Binder mutations at a charged and aromatic site on YjbR

This site on the YjbR protein poses a mixed chemical problem. Positively charged side chains lie beside tryptophan, methionine and exposed backbone, so a binder must cover greasy surface while finding partners for the polar groups it takes out of water.

Target sequence: MAVDAARVREMALALPEASEAPHVDRRAFRTPRKIFATLGPSGLDLNLMFDPDLRDFYCEQVPDAFAPVPGGWGRMGATRCDLTLVDAATLASALQAAHRLAAPKAKSKPKRRTASESES

Starting minibinder, 63 residues: GEERKKEKEKEYRKIGNQLSEDFYKNGMSGDDLQEIVEEFPSEQYKIFNEAMNKYSDEWMKRQ

Computed backbone of the complex, before any changes:
């Protein structure tokens, strides 16, 4: 079952701190830290900013719908999803995984004050 | 004009080549590279992608 562009947008923007911005000829979904996915201009493909482990996982588990992005981005883990061949549950899983990589780095010690927001 | 555009494109290509080298040869992480280049203006980002893909293709031939 396919997932259309409007549904991709809904799924991506439901994730914590997600926002939408243009990125060249694509539509980017990002956190304050970085982009986690971009939607192609035709609405038929989604690039997911995976690491190599996630790239390999989705490409192995759902090879009909996922393939490495060509070139240097794919070597870094970027993965293209064919939205005409992926089901919604799988895409939701993929978006959540990419989004988790783009979340603020929780491994760093938090600063004791988040003063600008706490003091408001 | 056209002369300023060509000089900008040359500068963007030089930057793209250096970033590609930093990633492939000098240990820059993919996360660090992404965070830098996704803030580029669209024209610079396109030129970076061309440079990186050419670098990547040549790198793979040497491996």
């Amino acid at each position: 079952m396919a997932v259309d562009a409007a549904r991709v947008r809904e799924m991506a923007l439901a994730l914590p701190e997600a926002s939408e911005a243009p990125h060249v000829d694509r539509r980017a979904f990002r956190t304050p830290r970085k982009i986690f996915a971009t939607l192609g201009p035709s609405g038929l493909d989604l690039n997911l900013m995976f690491d190599p482990d996630l790239r390999d996982f989705y490409c192995e588990q759902v090879p009909d719908a996922f393939a490495p992005v060509p070139g240097g981005w794919g070597r870094m883990g970027a993965t293209r999803c064919d939205l005409t061949l992926v089901d919604a549950a799988t895409l939701a899983s993929a978006l959540q995984a990419a989004h988790r990589l783009a979340a603020p780095k929780a491994k760093s010690k938090p600063k004791r004050r988040t003063a600008s927001e706490s003091e408001s | 004009g056209e002369e300023r555009k060509k000089e900008k494109e040359k500068e963007y290509r030089k930057i793209g080549n250096q970033l590609s080298e930093d990633f492939y040869k000098n240990g820059m992480s993919g996360d660090d590279l992404q965070e830098i280049v996704e803030e580029f203006p669209s024209e610079q980002y396109k030129i970076f992608n061309e440079a990186m893909n050419k670098y990547s293709d040549e790198w793979m031939k040497r491996q």

None of these binders has been made or assayed; every structure and outcome is computed. Each candidate is built from and compared with the incumbent, the best design so far, and its mutations carry forward only if it ranks higher.

What does N49Y do in the binder's third helix?

Result: The candidate ranks lower. Asn49 hydrogen-bonds to target Trp73, and with tyrosine there is no reliable modelled complex. The larger ring probably cannot place its polar group where the short amide sits.

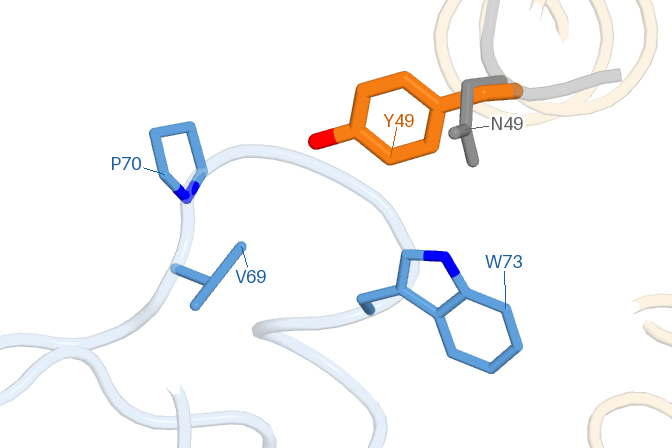
N49Y beside target Val69, Pro70 and Trp73, with the old side chain gray, the new one orange and target residues blue. Throughout, dashed lines are the polar contacts of just the one model drawn; only those that persist from model to model count as bonds in the text.

How does Y45L fare in the same helix?

Result: It is predicted to bind more weakly. Tyr45 hydrogen-bonds to target His23 and lies against His23, Val24 and Trp73. Leucine only grazes His23 and Val24, apparently lacking the reach and flat face of the ring.

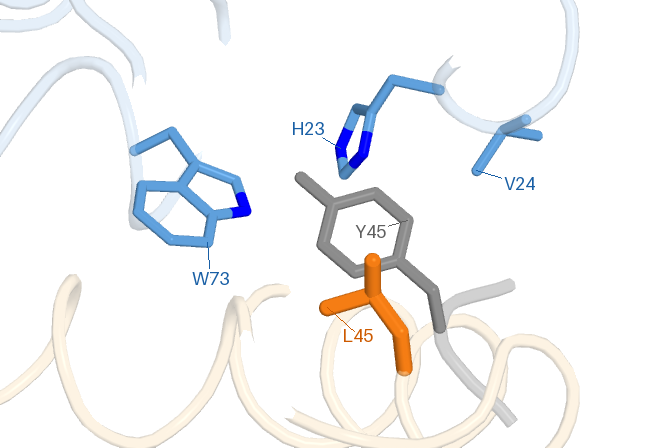
Y45L with target His23, Val24 and Trp73.

And Y45E?

Result: This is a far poorer predicted binder, with no dependable placement on the target. Glutamate removes the ring and presumably brings a charge against the largely nonpolar side chains of target Val24 and Trp73.

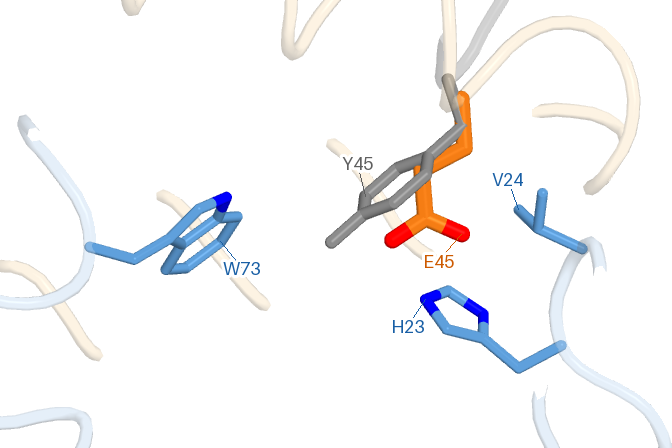
Y45E laid onto the earlier pose, with target His23, Val24 and Trp73.

What follows from E38D in the second helix?

Result: The predicted effect is positive, and this candidate becomes the incumbent. Aspartate gives up glutamate's salt bridge to target Arg30 and its packing against Lys34, but still touches Ile35 and hydrogen-bonds to its backbone. Binder Asp31 and Gln34 now rest against target Lys34, and binder Tyr45 gains a hydrogen bond to target Trp73. The shorter acid may let its neighbours settle closer.

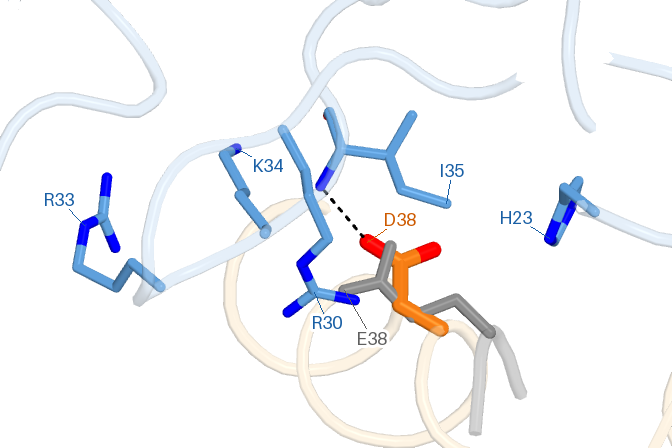
E38D with target His23, Arg30, Arg33, Lys34 and Ile35.

What about F23V in the first helix together with M52F in the third?

Result: The candidate is predicted to bind more tightly, and both mutations are kept. Val23 preserves the contact with target Met76, while Phe52 covers target Gly72 and Trp73, as methionine does, and also reaches Met76. Binder Leu33 gains contact with target Trp73 as binder Tyr45 loses it, and binder Ser42 hydrogen-bonds to the backbone of target Val24. The new ring plausibly suits this nonpolar patch, but neither mutation can be credited alone.

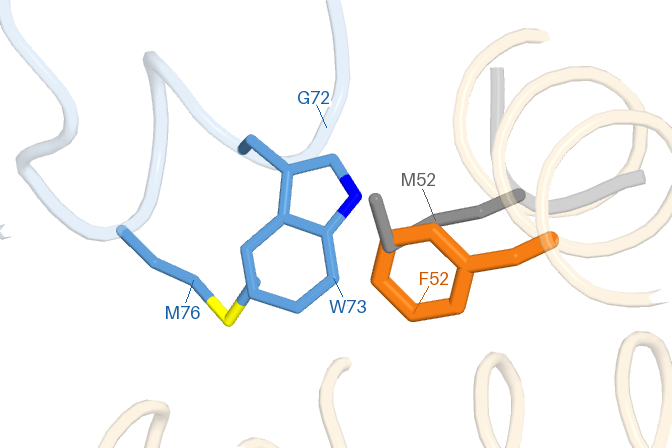
M52F with target Gly72, Trp73 and Met76.

How does the third helix take N53Y?

Result: The candidate is much less likely to bind, by the model. Asn53 hydrogen-bonds to the backbone of target Gly72, and the tyrosine variant finds no convincing position. So close an approach to the backbone may leave no room for a ring.

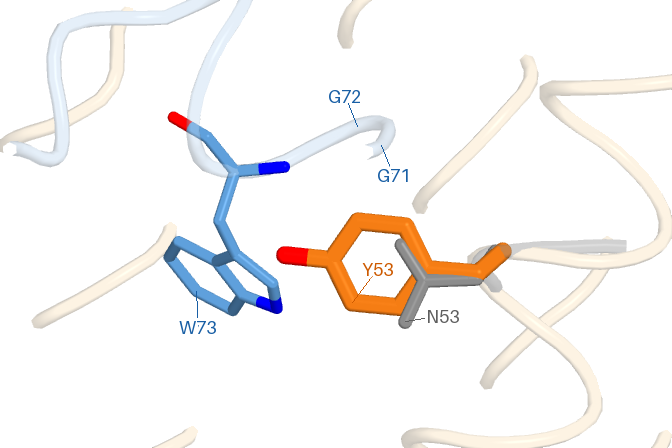
N53Y laid onto the earlier pose, with target Gly71, Gly72 and Trp73.

What does K46I do in that helix?

Result: The ranking is essentially unchanged, so Lys46 stays. Both side chains lean on target Val24, suggesting that this contact depends on hydrocarbon more than charge.

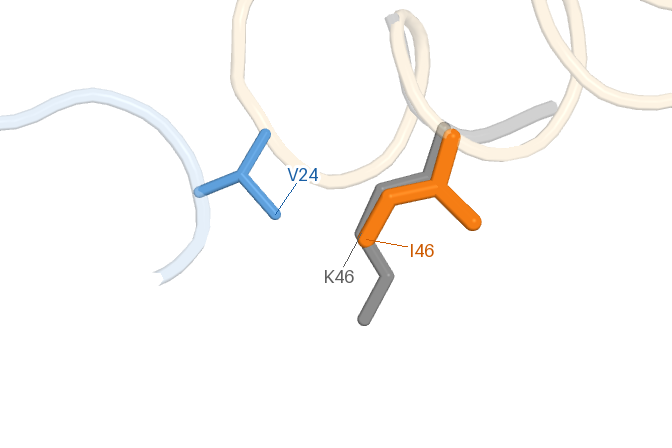
K46I with target Val24.

How does D38W compare, in the second helix?

Result: It is a poorer predicted binder. Tryptophan spreads over target His23, Ile35 and Thr38 but forfeits the hydrogen bond to the Ile35 backbone. Binder Gln34 gains contact with target Ile35 while losing its hydrogen bond to Lys34 and its packing against Met49, and binder Asp32 loses a salt bridge to target Lys105. The added surface seems not to repay these losses.

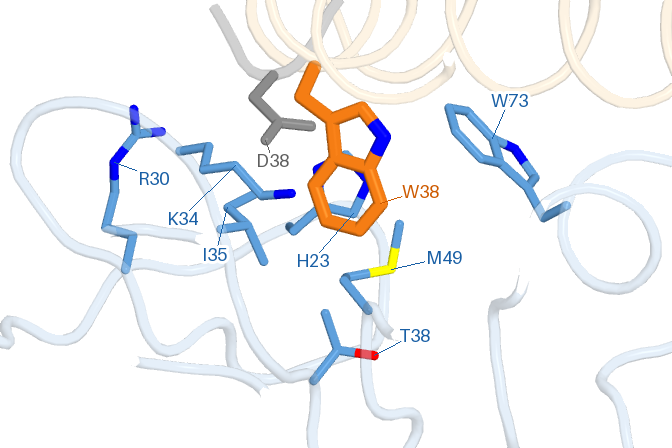
D38W with target His23, Arg30, Lys34, Ile35, Thr38, Met49 and Trp73.

What happens with Y45M in the third helix?

Result: The candidate ranks far lower. Tyr45 touches target His23 and Val24 in the incumbent, whereas methionine keeps only Val24. Binder Lys46 and Glu35 lose their packing against target Val24 and Arg33, respectively, and binder Asp32 loses its bridge to target Lys105. A rigid ring may steady the wider interface in a way that a flexible chain cannot.

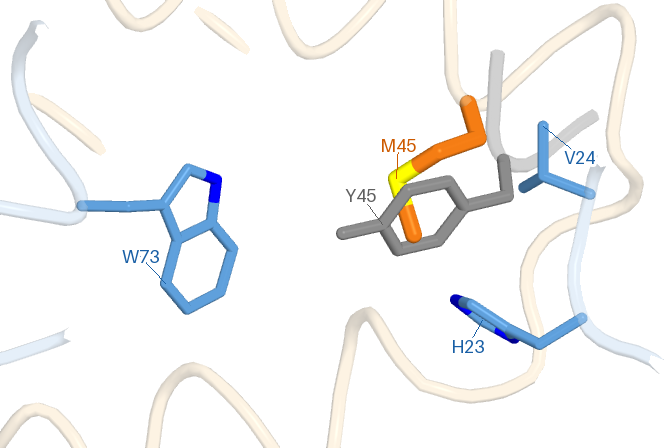
Y45M with target His23, Val24 and Trp73.

And D38P in the second helix?

Result: The predicted effect is strongly negative, and no trustworthy complex emerges. Proline's side chain cannot replace aspartate's hydrogen bond to the backbone of target Ile35, and it probably distorts the helix as well.

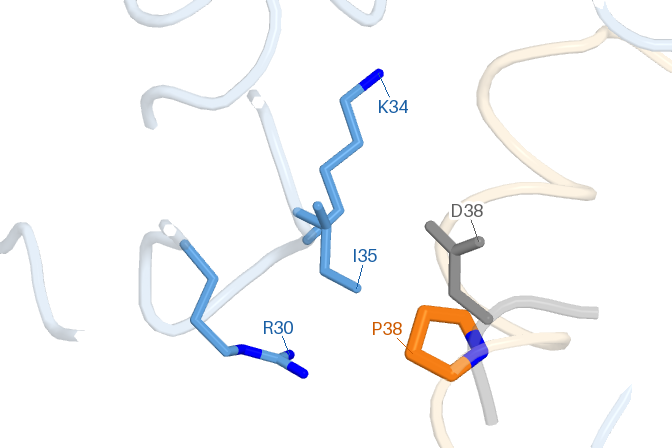
D38P with target Arg30, Lys34 and Ile35.

What comes of N49L in the third helix?

Result: Binding is predicted to be weaker. Leucine is close to asparagine in size, but cannot hydrogen-bond to target Trp73 and hardly meets it. Binder Phe48 and Phe52 also lose contact with that ring, although binder Tyr45 gains a hydrogen bond to it. Taken with N49Y, this suggests that the position needs both compactness and polarity.

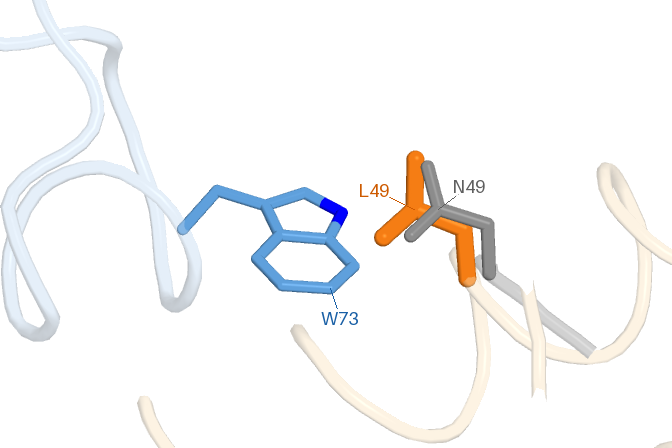
N49L with target Trp73.

How does D38V fare alongside F40L in the adjoining loop?

Result: The pair ranks much lower. Valine still touches target Ile35 but drops the backbone hydrogen bond, while binder position 40 has no lasting target contact with either side chain. Binder Gln34 loses its hydrogen bond to target Lys34, and binder Glu35 its packing against target Arg33. The missing polar group could be responsible, as could a change in the binder's own fold; the two mutations cannot be separated.

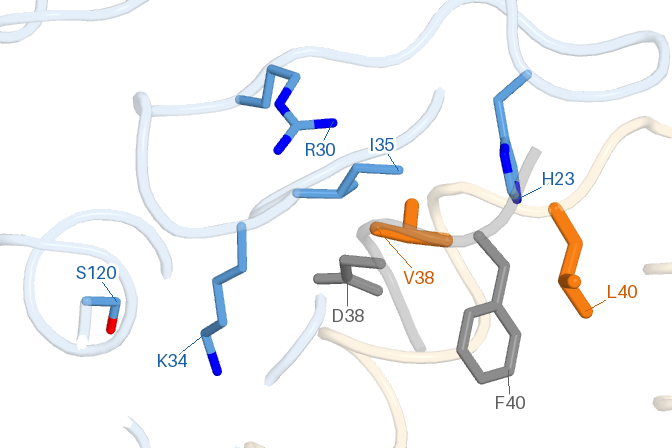
D38V and F40L with target His23, Arg30, Lys34 and Ile35.

What do E35W and E39D do together in the second helix?

Result: By the model, the candidate is far less likely to bind. Binder Glu35 and Glu39 form salt bridges with target Arg33 and Arg30, respectively, and the variant cannot be placed with confidence. Removing one acid and shortening the other may undo this charge pairing, though each mutation's share is unknown.

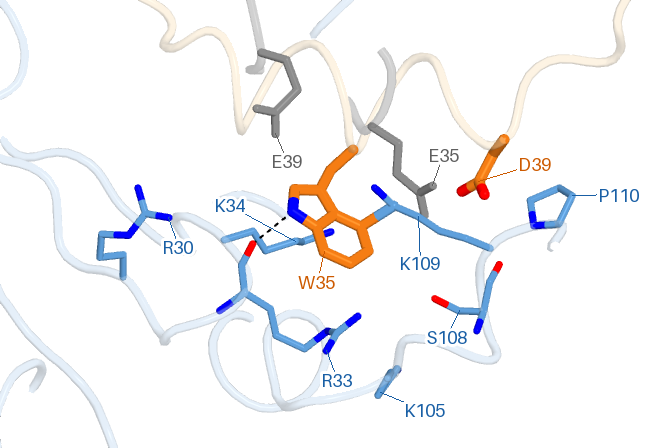
E35W and E39D with target residues including Arg30, Arg33, Lys34 and Lys105.

What about P41L in the loop with F52V in the third helix?

Result: Predicted binding is much weaker, and the arrangement of the complex is uncertain. Valine is probably too small to cover target Gly72, Trp73 and Met76 as Phe52 does. Binder Pro41 makes no persistent target contact but may shape the turn between helices, so either mutation could contribute.

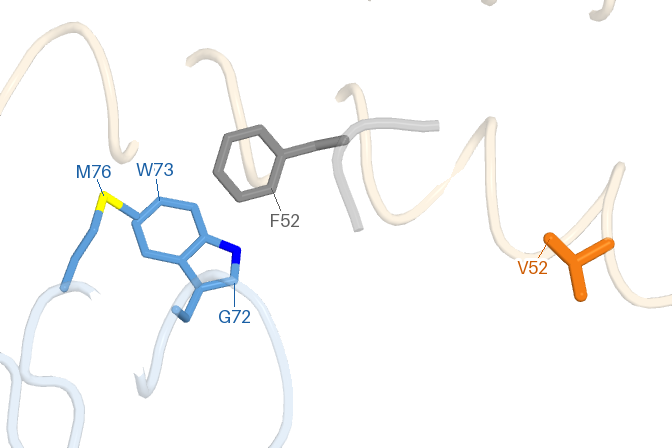
F52V laid onto the earlier pose, with target Gly72, Trp73 and Met76.

How does the second helix take L33W?

Result: This is a much poorer predicted binder. Leu33 nestles against target Trp73 and Met76, whereas tryptophan holds no consistent contact with the target. It is probably too bulky for the space that leucine fills.

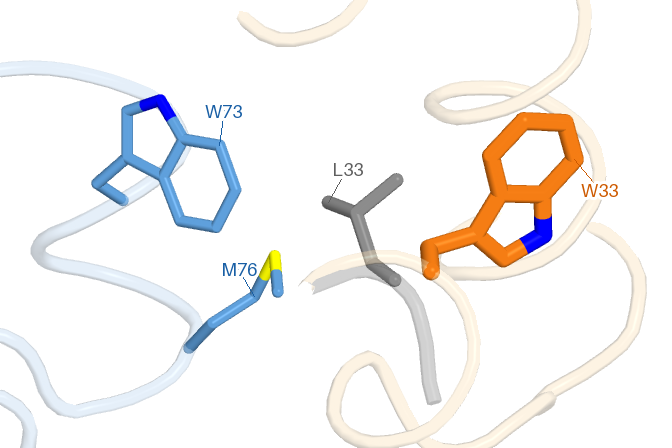
L33W with target Trp73 and Met76.

What does V37A do in the same helix?

Result: The candidate ranks higher and becomes the incumbent. Val37 touches target Trp73, while alanine has no regular contact with the target. Binder Tyr45 regains its hydrogen bond to target Trp73, and binder Ser42 loses its packing against target Val24. Alanine may make room around the tryptophan or stabilize the helix, but the contacts alone do not explain the gain.

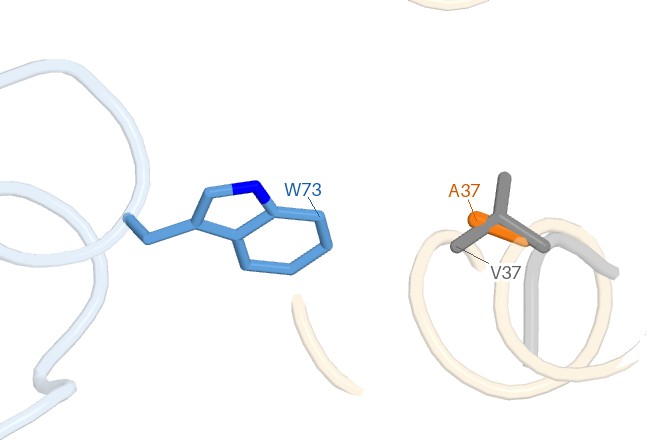
V37A with target Trp73.

The best design overall carries F23V, V37A, E38D and M52F, and ranks far higher than the start.

Its sequence: GEERKKEKEKEYRKIGNQLSEDVYKNGMSGDDLQEIADEFPSEQYKIFNEAFNKYSDEWMKRQ

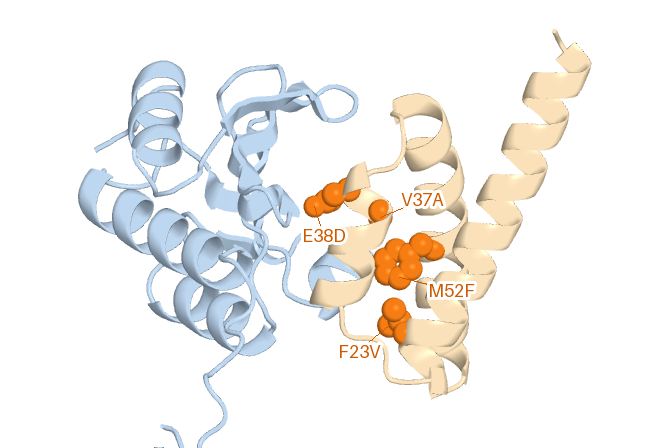
The whole final complex, target pale blue and binder pale orange, with side chains that differ from the start as orange spheres.

What does this target want from a binder?

The predictions favor a fitted nonpolar cover for target Trp73 and Met76, supplied by binder Val23, Leu33, Phe48 and Phe52. Beside it, they prefer tyrosine at binder position 45 to leucine, methionine or glutamate. They also favor short hydrogen-bonding side chains: binder Asp38 and Asn53 for the backbone of target Ile35 and Gly72, and binder Asn49 for target Trp73. Binder Gln34 adds hydrogen bonds to target Lys34 and Ile35, while acids at binder positions 31, 32, 35, 39 and 57 pair with the target's lysines and arginines, though none of these positions is varied alone.

On the binder, alanine is favored over valine at 37, and position 46 accepts lysine or isoleucine. The predictions argue against large rings at 33, 38, 49 and 53, proline at 38, and trading a short hydrogen-bonding side chain for a greasy one.